# Side-chain requirements of a minibinder against ribosome-binding factor A

A phenylalanine on a loop, with a leucine beside it, is the most distinctive residue of the site studied here on ribosome-binding factor A from *Candidatus* Tremblaya phenacola. The site also takes in a helical face and a short stretch of strand.

Target sequence: MSFEHIKNPLSYKRSISRLKYELLNILSNTEELRDNIITTQNLVLTKDRKRLIVSFSSLFGNINKVARMLSSYSKTICRILYARVNLKGFPRLTFIPVSKS

Starting 78-residue minibinder: MSEIERLEALLAALRQLMVIAKQAIADMGAKVAATPPGSDEGHVNRLEHRILKRARRRLKRRIERVRRELAEARRRAA

Folding the sequences together gives this model.
Amino acid sequence: MSFEHIKNPLSYKRSISRLKYELLNILSNTEELRDNIITTQNLVLTKDRKRLIVSFSSLFGNINKVARMLSSYSKTICRILYARVNLKGFPRLTFIPVSKS
Amino acid sequence: MSEIERLEALLAALRQLMVIAKQAIADMGAKVAATPPGSDEGHVNRLEHRILKRARRRLKRRIERVRRELAEARRRAA
């Protein structure tokens, strides 16, 4: 499945949900990240289709430190994610913290 | 800070994390119950709920270990 082929709102929504599911699995199984309990609140593809913006929260830990850790792992996370969902057209992941205080 | 004071502080912190985890599990359970079971959102919510339950289990084991260490430290100090 390629983001260039996702013009139908229902197909886009299903693809985003699949990405959320797989991303949550990756984050929960990565030893350096799993104890922070990171959840994704929203995934948005940018208008130029070059970035997938991941809004996240963490149950534990300093959110800014978690954001820096996610940024440092972002290329590795991206490679694993796209291998699992077999995507063509390869947006970069950008992680944005959402505070729930 | 003494070994006993350190372990007491750690145990208190872990118990606070347990309160947070239990609330998050309850909140996610309500979300799961409110979401159609076959929906994509439902699948994500159930996974998140399971992740929280696993985290609670790990936290419970840490609390039990710290309690045993604290009891032993108190015996050595008596």
């Amino acid at each position: 499945m390629s983001f260039e082929h996702i013009k139908n709102p229902l197909s886009y929504k299903r693809s985003i949900s699949r990405l959320k599911y797989e991303l949550l699995n990756i984050l929960s199984n990565t030893e350096e990240l799993r104890d922070n309990i990171i959840t994704t609140q929203n995934l948005v593809l940018t208008k130029d289709r070059k970035r997938l913006i991941v809004s996240f929260s963490s149950l534990f830990g300093n959110i800014n430190k978690v954001a820096r850790m996610l940024s440092s792992y972002s290329k590795t996370i991206c490679r694993i994610l796209y291998a699992r969902v077999n995507l063509k057209g390869f947006p970069r992941l950008t992680f944005i913290p959402v505070s729930k205080s | 800070m003494s070994e006993i004071e350190r372990l007491e502080a750690l145990l208190a912190a872990l118990r606070q994390l347990m309160v947070i985890a239990k609330q998050a599990i309850a909140d996610m359970g309500a979300k799961v119950a409110a979401t159609p079971p076959g929906s994509d959102e439902g699948h994500v919510n159930r996974l998140e709920h399971r992740i929280l339950k696993r985290a609670r289990r790990r936290l419970k084991r840490r609390i039990e270990r710290v309690r045993r260490e604290l009891a032993e430290a108190r015996r050595r100090a008596a």

All structures and effects on binding described here come from computation rather than experiment. Each round alters the baseline, meaning the best design so far, and is judged against it.

## 1. H43L and L52R

In the binder's second helix, H43 rests against target Y21 and L52 against target I37. Substituting both is predicted to impair binding. L43 still meets Y21, while R52 leaves I37 and hydrogen-bonds to target T39. The polar contact may not repay the lost hydrophobic one, although the substitutions cannot be judged separately.

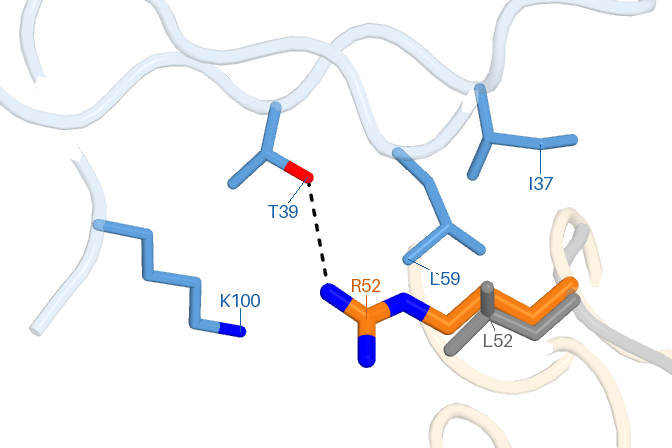
L52R, with the old side chain in gray, the new one in orange, and target I37, T39, L59 and K100 in blue. Only one of the repeated predictions is pictured each time, with dashes for its possible hydrogen bonds; the description keeps to bonds found in a majority of the models.

## 2. A21T

A21, in the binder's first helix, only grazes target L59 and F60. With threonine, the modelled interaction gets weaker. T21 makes no closer contact, and binder I20 loses its packing against F60, so the larger side chain may disturb its neighbour's fit.

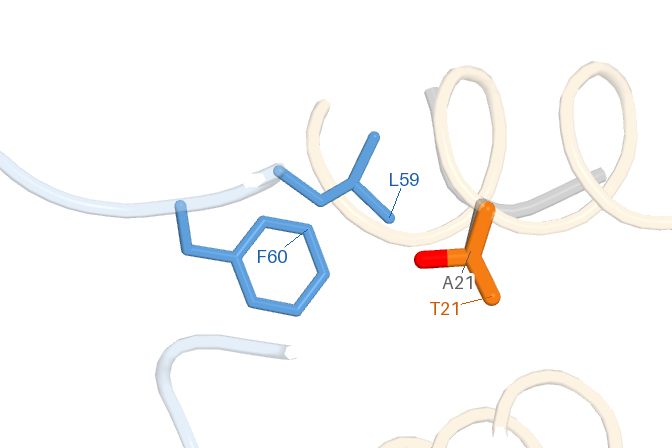
A21T beside target L59 and F60.

## 3. A55V

Binder A55 sets its methyl group against target I37. Valine here is predicted to be very harmful, and the complex can no longer be modelled with confidence. The space beside I37 is probably too tight for a branched side chain.

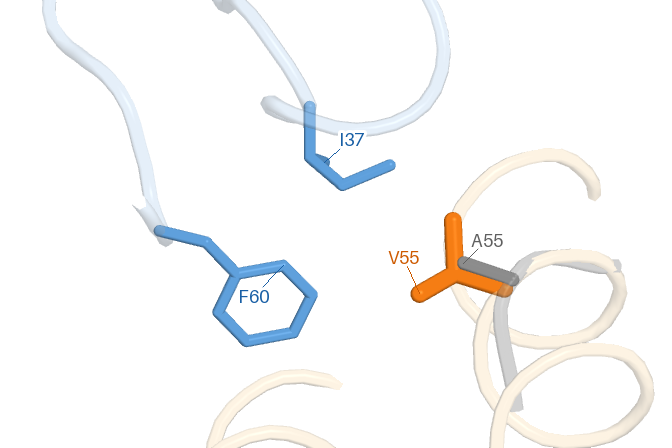
A55V with target I37 and F60.

## 4. A55N

The same alanine facing target I37 now becomes a polar asparagine. This variant underperforms badly in silico, with no dependable binding arrangement. Since nonpolar and polar replacements both fare poorly, size is the likelier constraint.

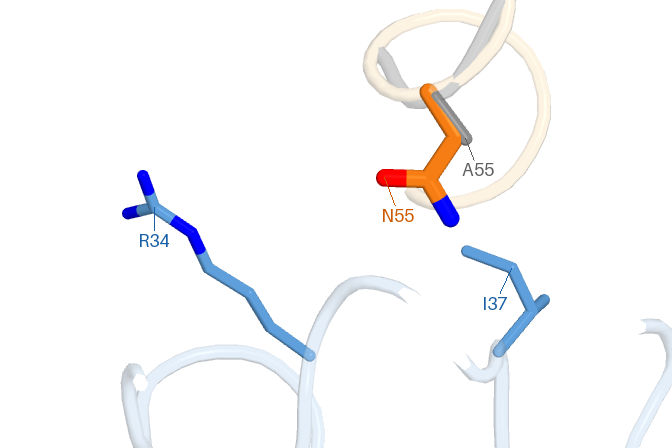
A55N laid onto the baseline's pose, near target R34 and I37.

## 5. D40Q

Binder D40, early in the second helix, lies against target S17. The glutamine variant is predicted to bind much more weakly. Q40 keeps the S17 contact, and binder R58 gains a hydrogen bond to the backbone of target R34, so the contacts do not explain the loss.

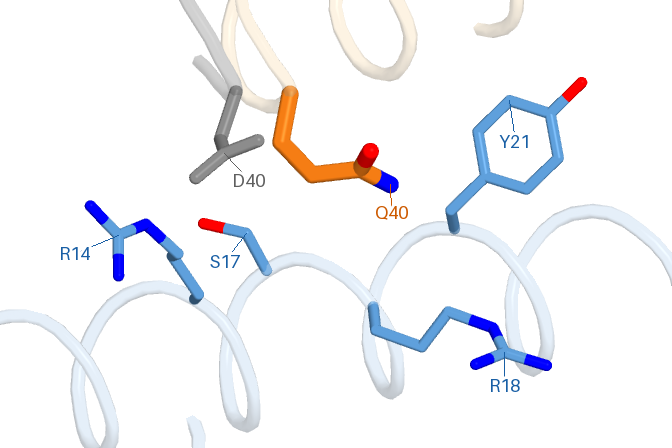
D40Q among target R14, S17, R18 and Y21.

## 6. E48P

Binder E48 contacts target T39 from within the second helix. Proline is predicted to impair binding severely, leaving the binder's placement uncertain. Lacking a backbone amide hydrogen, proline plausibly distorts the helix that supplies most of the interface.

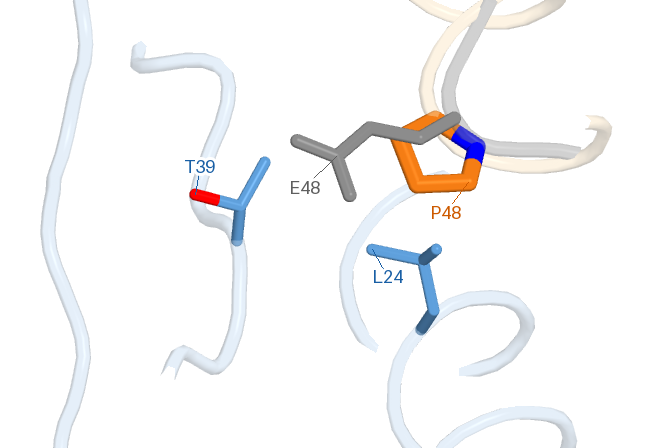
E48P superimposed on the baseline's pose, with target L24 and T39.

## 7. I51L and R58H

Binder I51 sits against target L24 and S28, while R58 forms a salt bridge with target D35, close to the like-charged target R34. With both substituted, the modelled interaction gets far weaker, and no reliable complex emerges. Altered branching at 51 or loss of the long cation at 58 could be responsible.

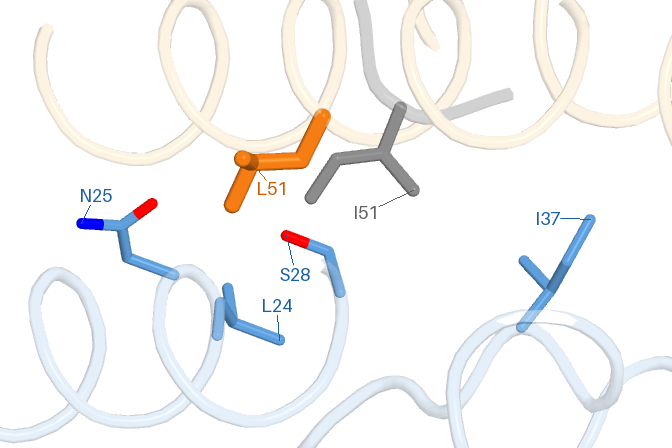
I51L with target L24, N25, S28 and I37.

## 8. R58W

Binder R58, the partner of target D35, is now replaced alone. Tryptophan is predicted to be very harmful, and its contacts cannot be assigned with confidence. A bulky, neutral ring probably suits this charged patch less well than a flexible arginine.

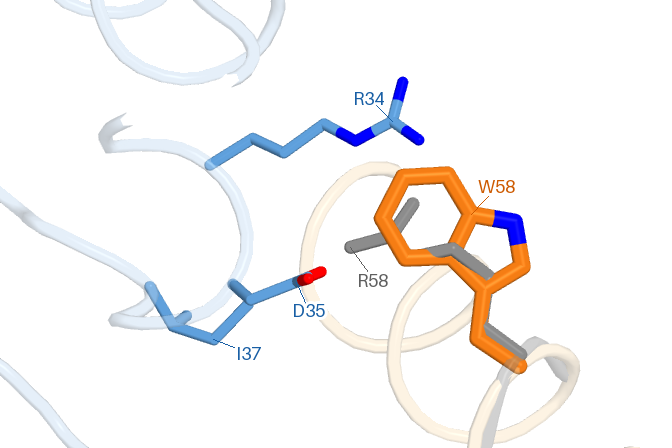
R58W laid onto the baseline's pose, beside target R34, D35 and I37.

## 9. E48I and I51Y

Binder E48 touches target T39, and I51, a helical turn away, touches target L24 and S28. The double substitution underperforms by a wide margin in silico and yields no trustworthy binding geometry. Tyrosine may crowd the target helix, but the loss of glutamate could also contribute.

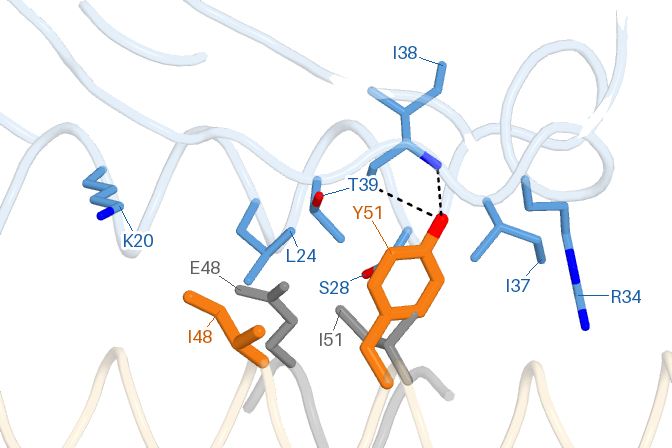
I51Y and E48I amid target K20, L24, S28, I37 and T39.

## 10. V44E

Binder V44 leans on target K20, a residue with which glutamate could in principle pair. The variant is predicted to bind far more weakly, with no well-defined placement. Partly burying a carboxylate where valine packed may cost more than an ion pair returns.

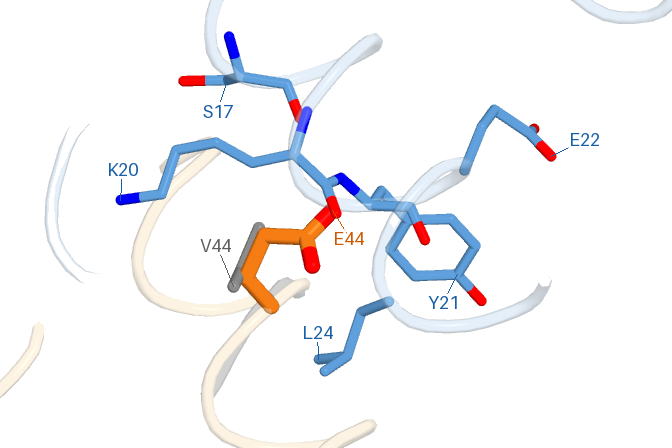
V44E superimposed on the baseline's pose, with target S17, K20, Y21, E22 and L24.

## 11. L17A and H43R

Binder L17, in the first helix, contacts target F60, and H43 contacts target Y21. Together the substitutions are predicted to improve binding greatly, and both enter the baseline.

A17 and R43 keep the same partners, but the surrounding interface rearranges. Binder L14 and R62 now meet F60, while binder I20 loses F60, A24 loses target L59, and R58 loses its salt bridge to target D35. The smaller alanine may let F60 settle between the binder's helices, although this round cannot apportion the credit.

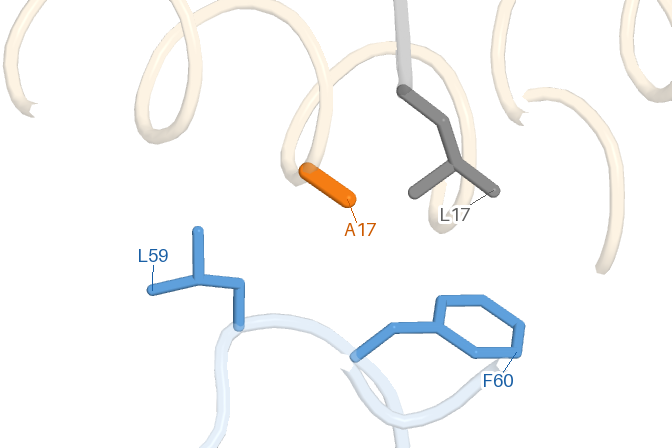
L17A beside target L59 and F60.

## 12. L14H and E41D

Binder L14 now lies against target F60, whereas E41 only brushes target S17. Substituting both makes the modelled interaction much weaker. H14 has no persistent target contact, D41 merely skims target K13 and S17, and binder R58 regains its salt bridge to target D35. Losing leucine's hydrophobic contact with F60 is the likelier cause, though it is not isolated.

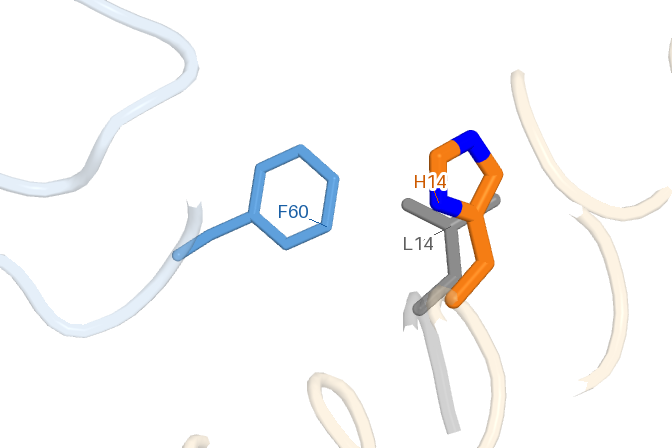
L14H with target F60.

## 13. D40P

Binder D40, still against target S17, becomes proline. The substitution is predicted to be harmless but brings no clear gain, and is not kept. P40 rests against target R14. Proline is often tolerated at the start of a helix, which may explain the contrast with E48P. Loss of charge alone also seems insufficient to explain the earlier D40Q result.

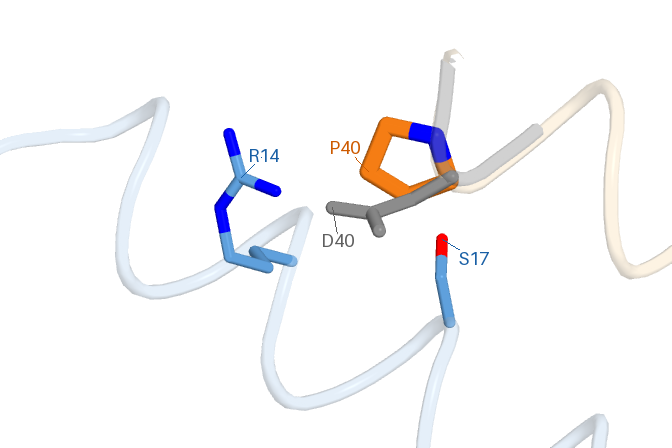
D40P near target R14 and S17.

## 14. R43M

Binder R43 lies against the ring of target Y21. With methionine, predicted binding is essentially unchanged, and arginine stays. M43 makes only glancing contact with Y21, suggesting that neither positive charge nor close packing is essential here. This hints that L17A drives the gain in round 11, although removing histidine may also matter.

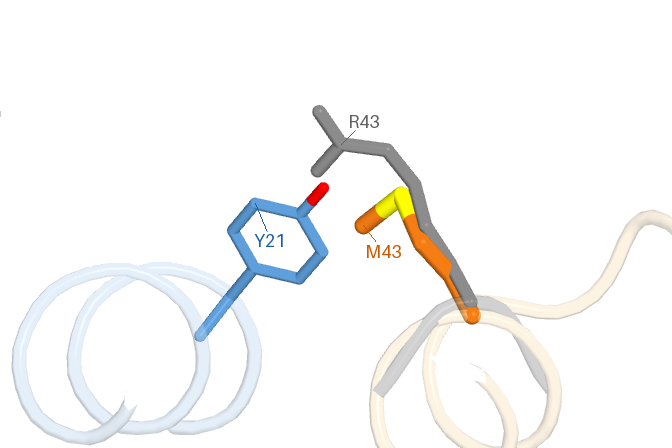
R43M beside target Y21.

## 15. A21E

In the current baseline, binder A21 just reaches target L59. Glutamate is predicted to be strongly harmful. Binder E21 and I20 now contact target F60, L14 and R62 lose it, and R58 again pairs with target D35. As with threonine, a larger side chain seems to upset the fit around F60, here undoing much of the rearrangement of round 11.

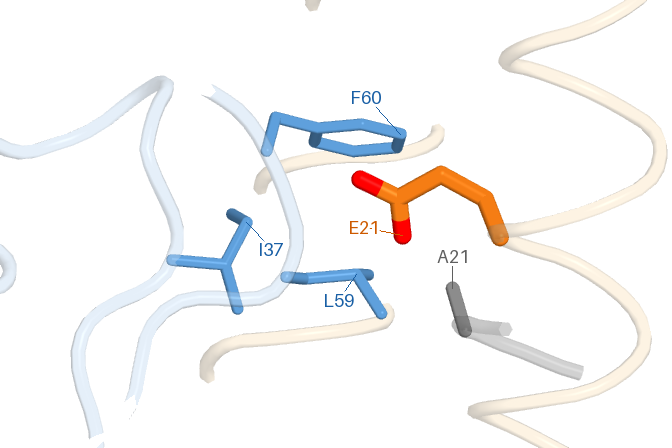
A21E with target I37, L59 and F60.

## 16. I20R

Binder I20 makes a hydrophobic contact with target L59. The arginine variant outperforms the baseline in silico and replaces it. R20 preserves that packing and adds a hydrogen bond to the L59 backbone, while binder D40 loses contact with target S17. Arginine probably suits this loop because its aliphatic stem can cover the leucine while its polar tip reaches a backbone carbonyl.

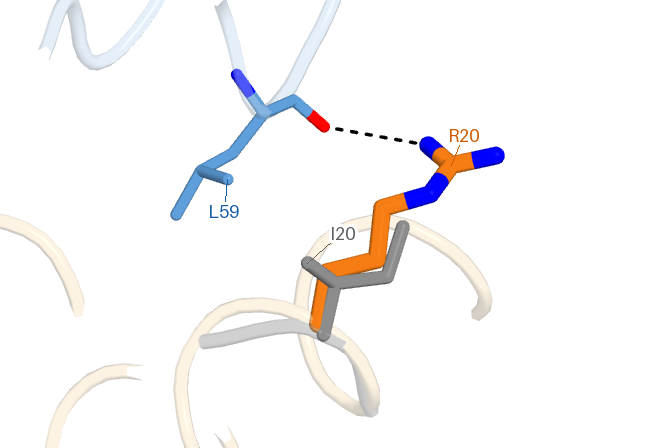
I20R beside target L59.

## 17. L52W and R58Y

Binder L52 now only skirts target I37, T39 and L59, and R58 lies against target R34 despite their like charges. The two aromatic substitutions are predicted to impair binding sharply. W52 presses against T39 and L59, and Y58 against target D35. Binder A17 shifts from target F60 to L59, and R62 also loses F60. The added bulk may displace that loop, though neither substitution can be singled out.

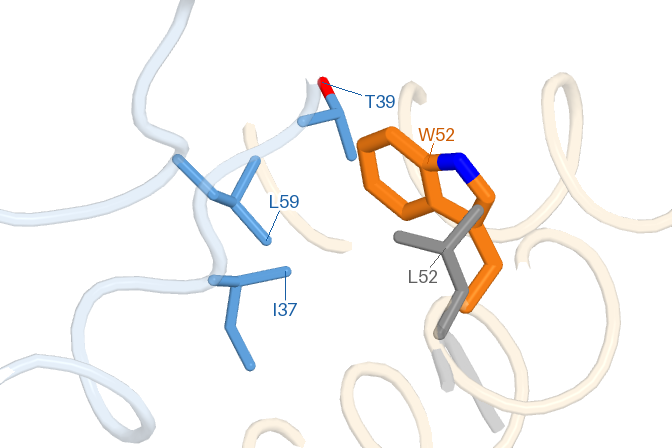
L52W with target I37, T39 and L59.

## The final design and what the target favors

The best design is that of round 16. It carries L17A, I20R and H43R, and is predicted to bind far more tightly than the starting design, through a confidently modelled interface.

Final sequence: MSEIERLEALLAALRQAMVRAKQAIADMGAKVAATPPGSDEGRVNRLEHRILKRARRRLKRRIERVRRELAEARRRAA

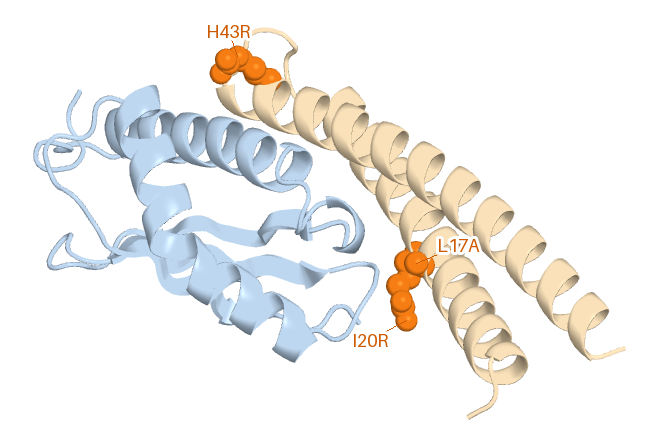
The final complex, with the target in pale blue, the binder in pale orange, and side chains that differ from the start as orange spheres.

At the target's loop, the predictions favor surrounding F60 with binder L14, a small A17 and R62, while position 21 remains alanine. At binder position 20 they favor a long hydrogen-bond donor that engages both the side chain and the backbone of target L59.

Along the second helix, they favor aliphatic V44, L47 and I51 against the target helix spanning S17 to S28, with E48 also meeting target L24. A small A55 and the binder's own L59 cover target I37. Charged residues flank this strip: binder D40 forms a salt bridge with target R14 in the final model, and R58 lies against target R34. There is some latitude for proline at 40 and methionine at 43.

The predictions disfavor enlarging A21 or A55, glutamine at 40, glutamate at 44, proline at 48 and tryptophan at 58, as well as changes that draw binder L14 or R62 away from target F60.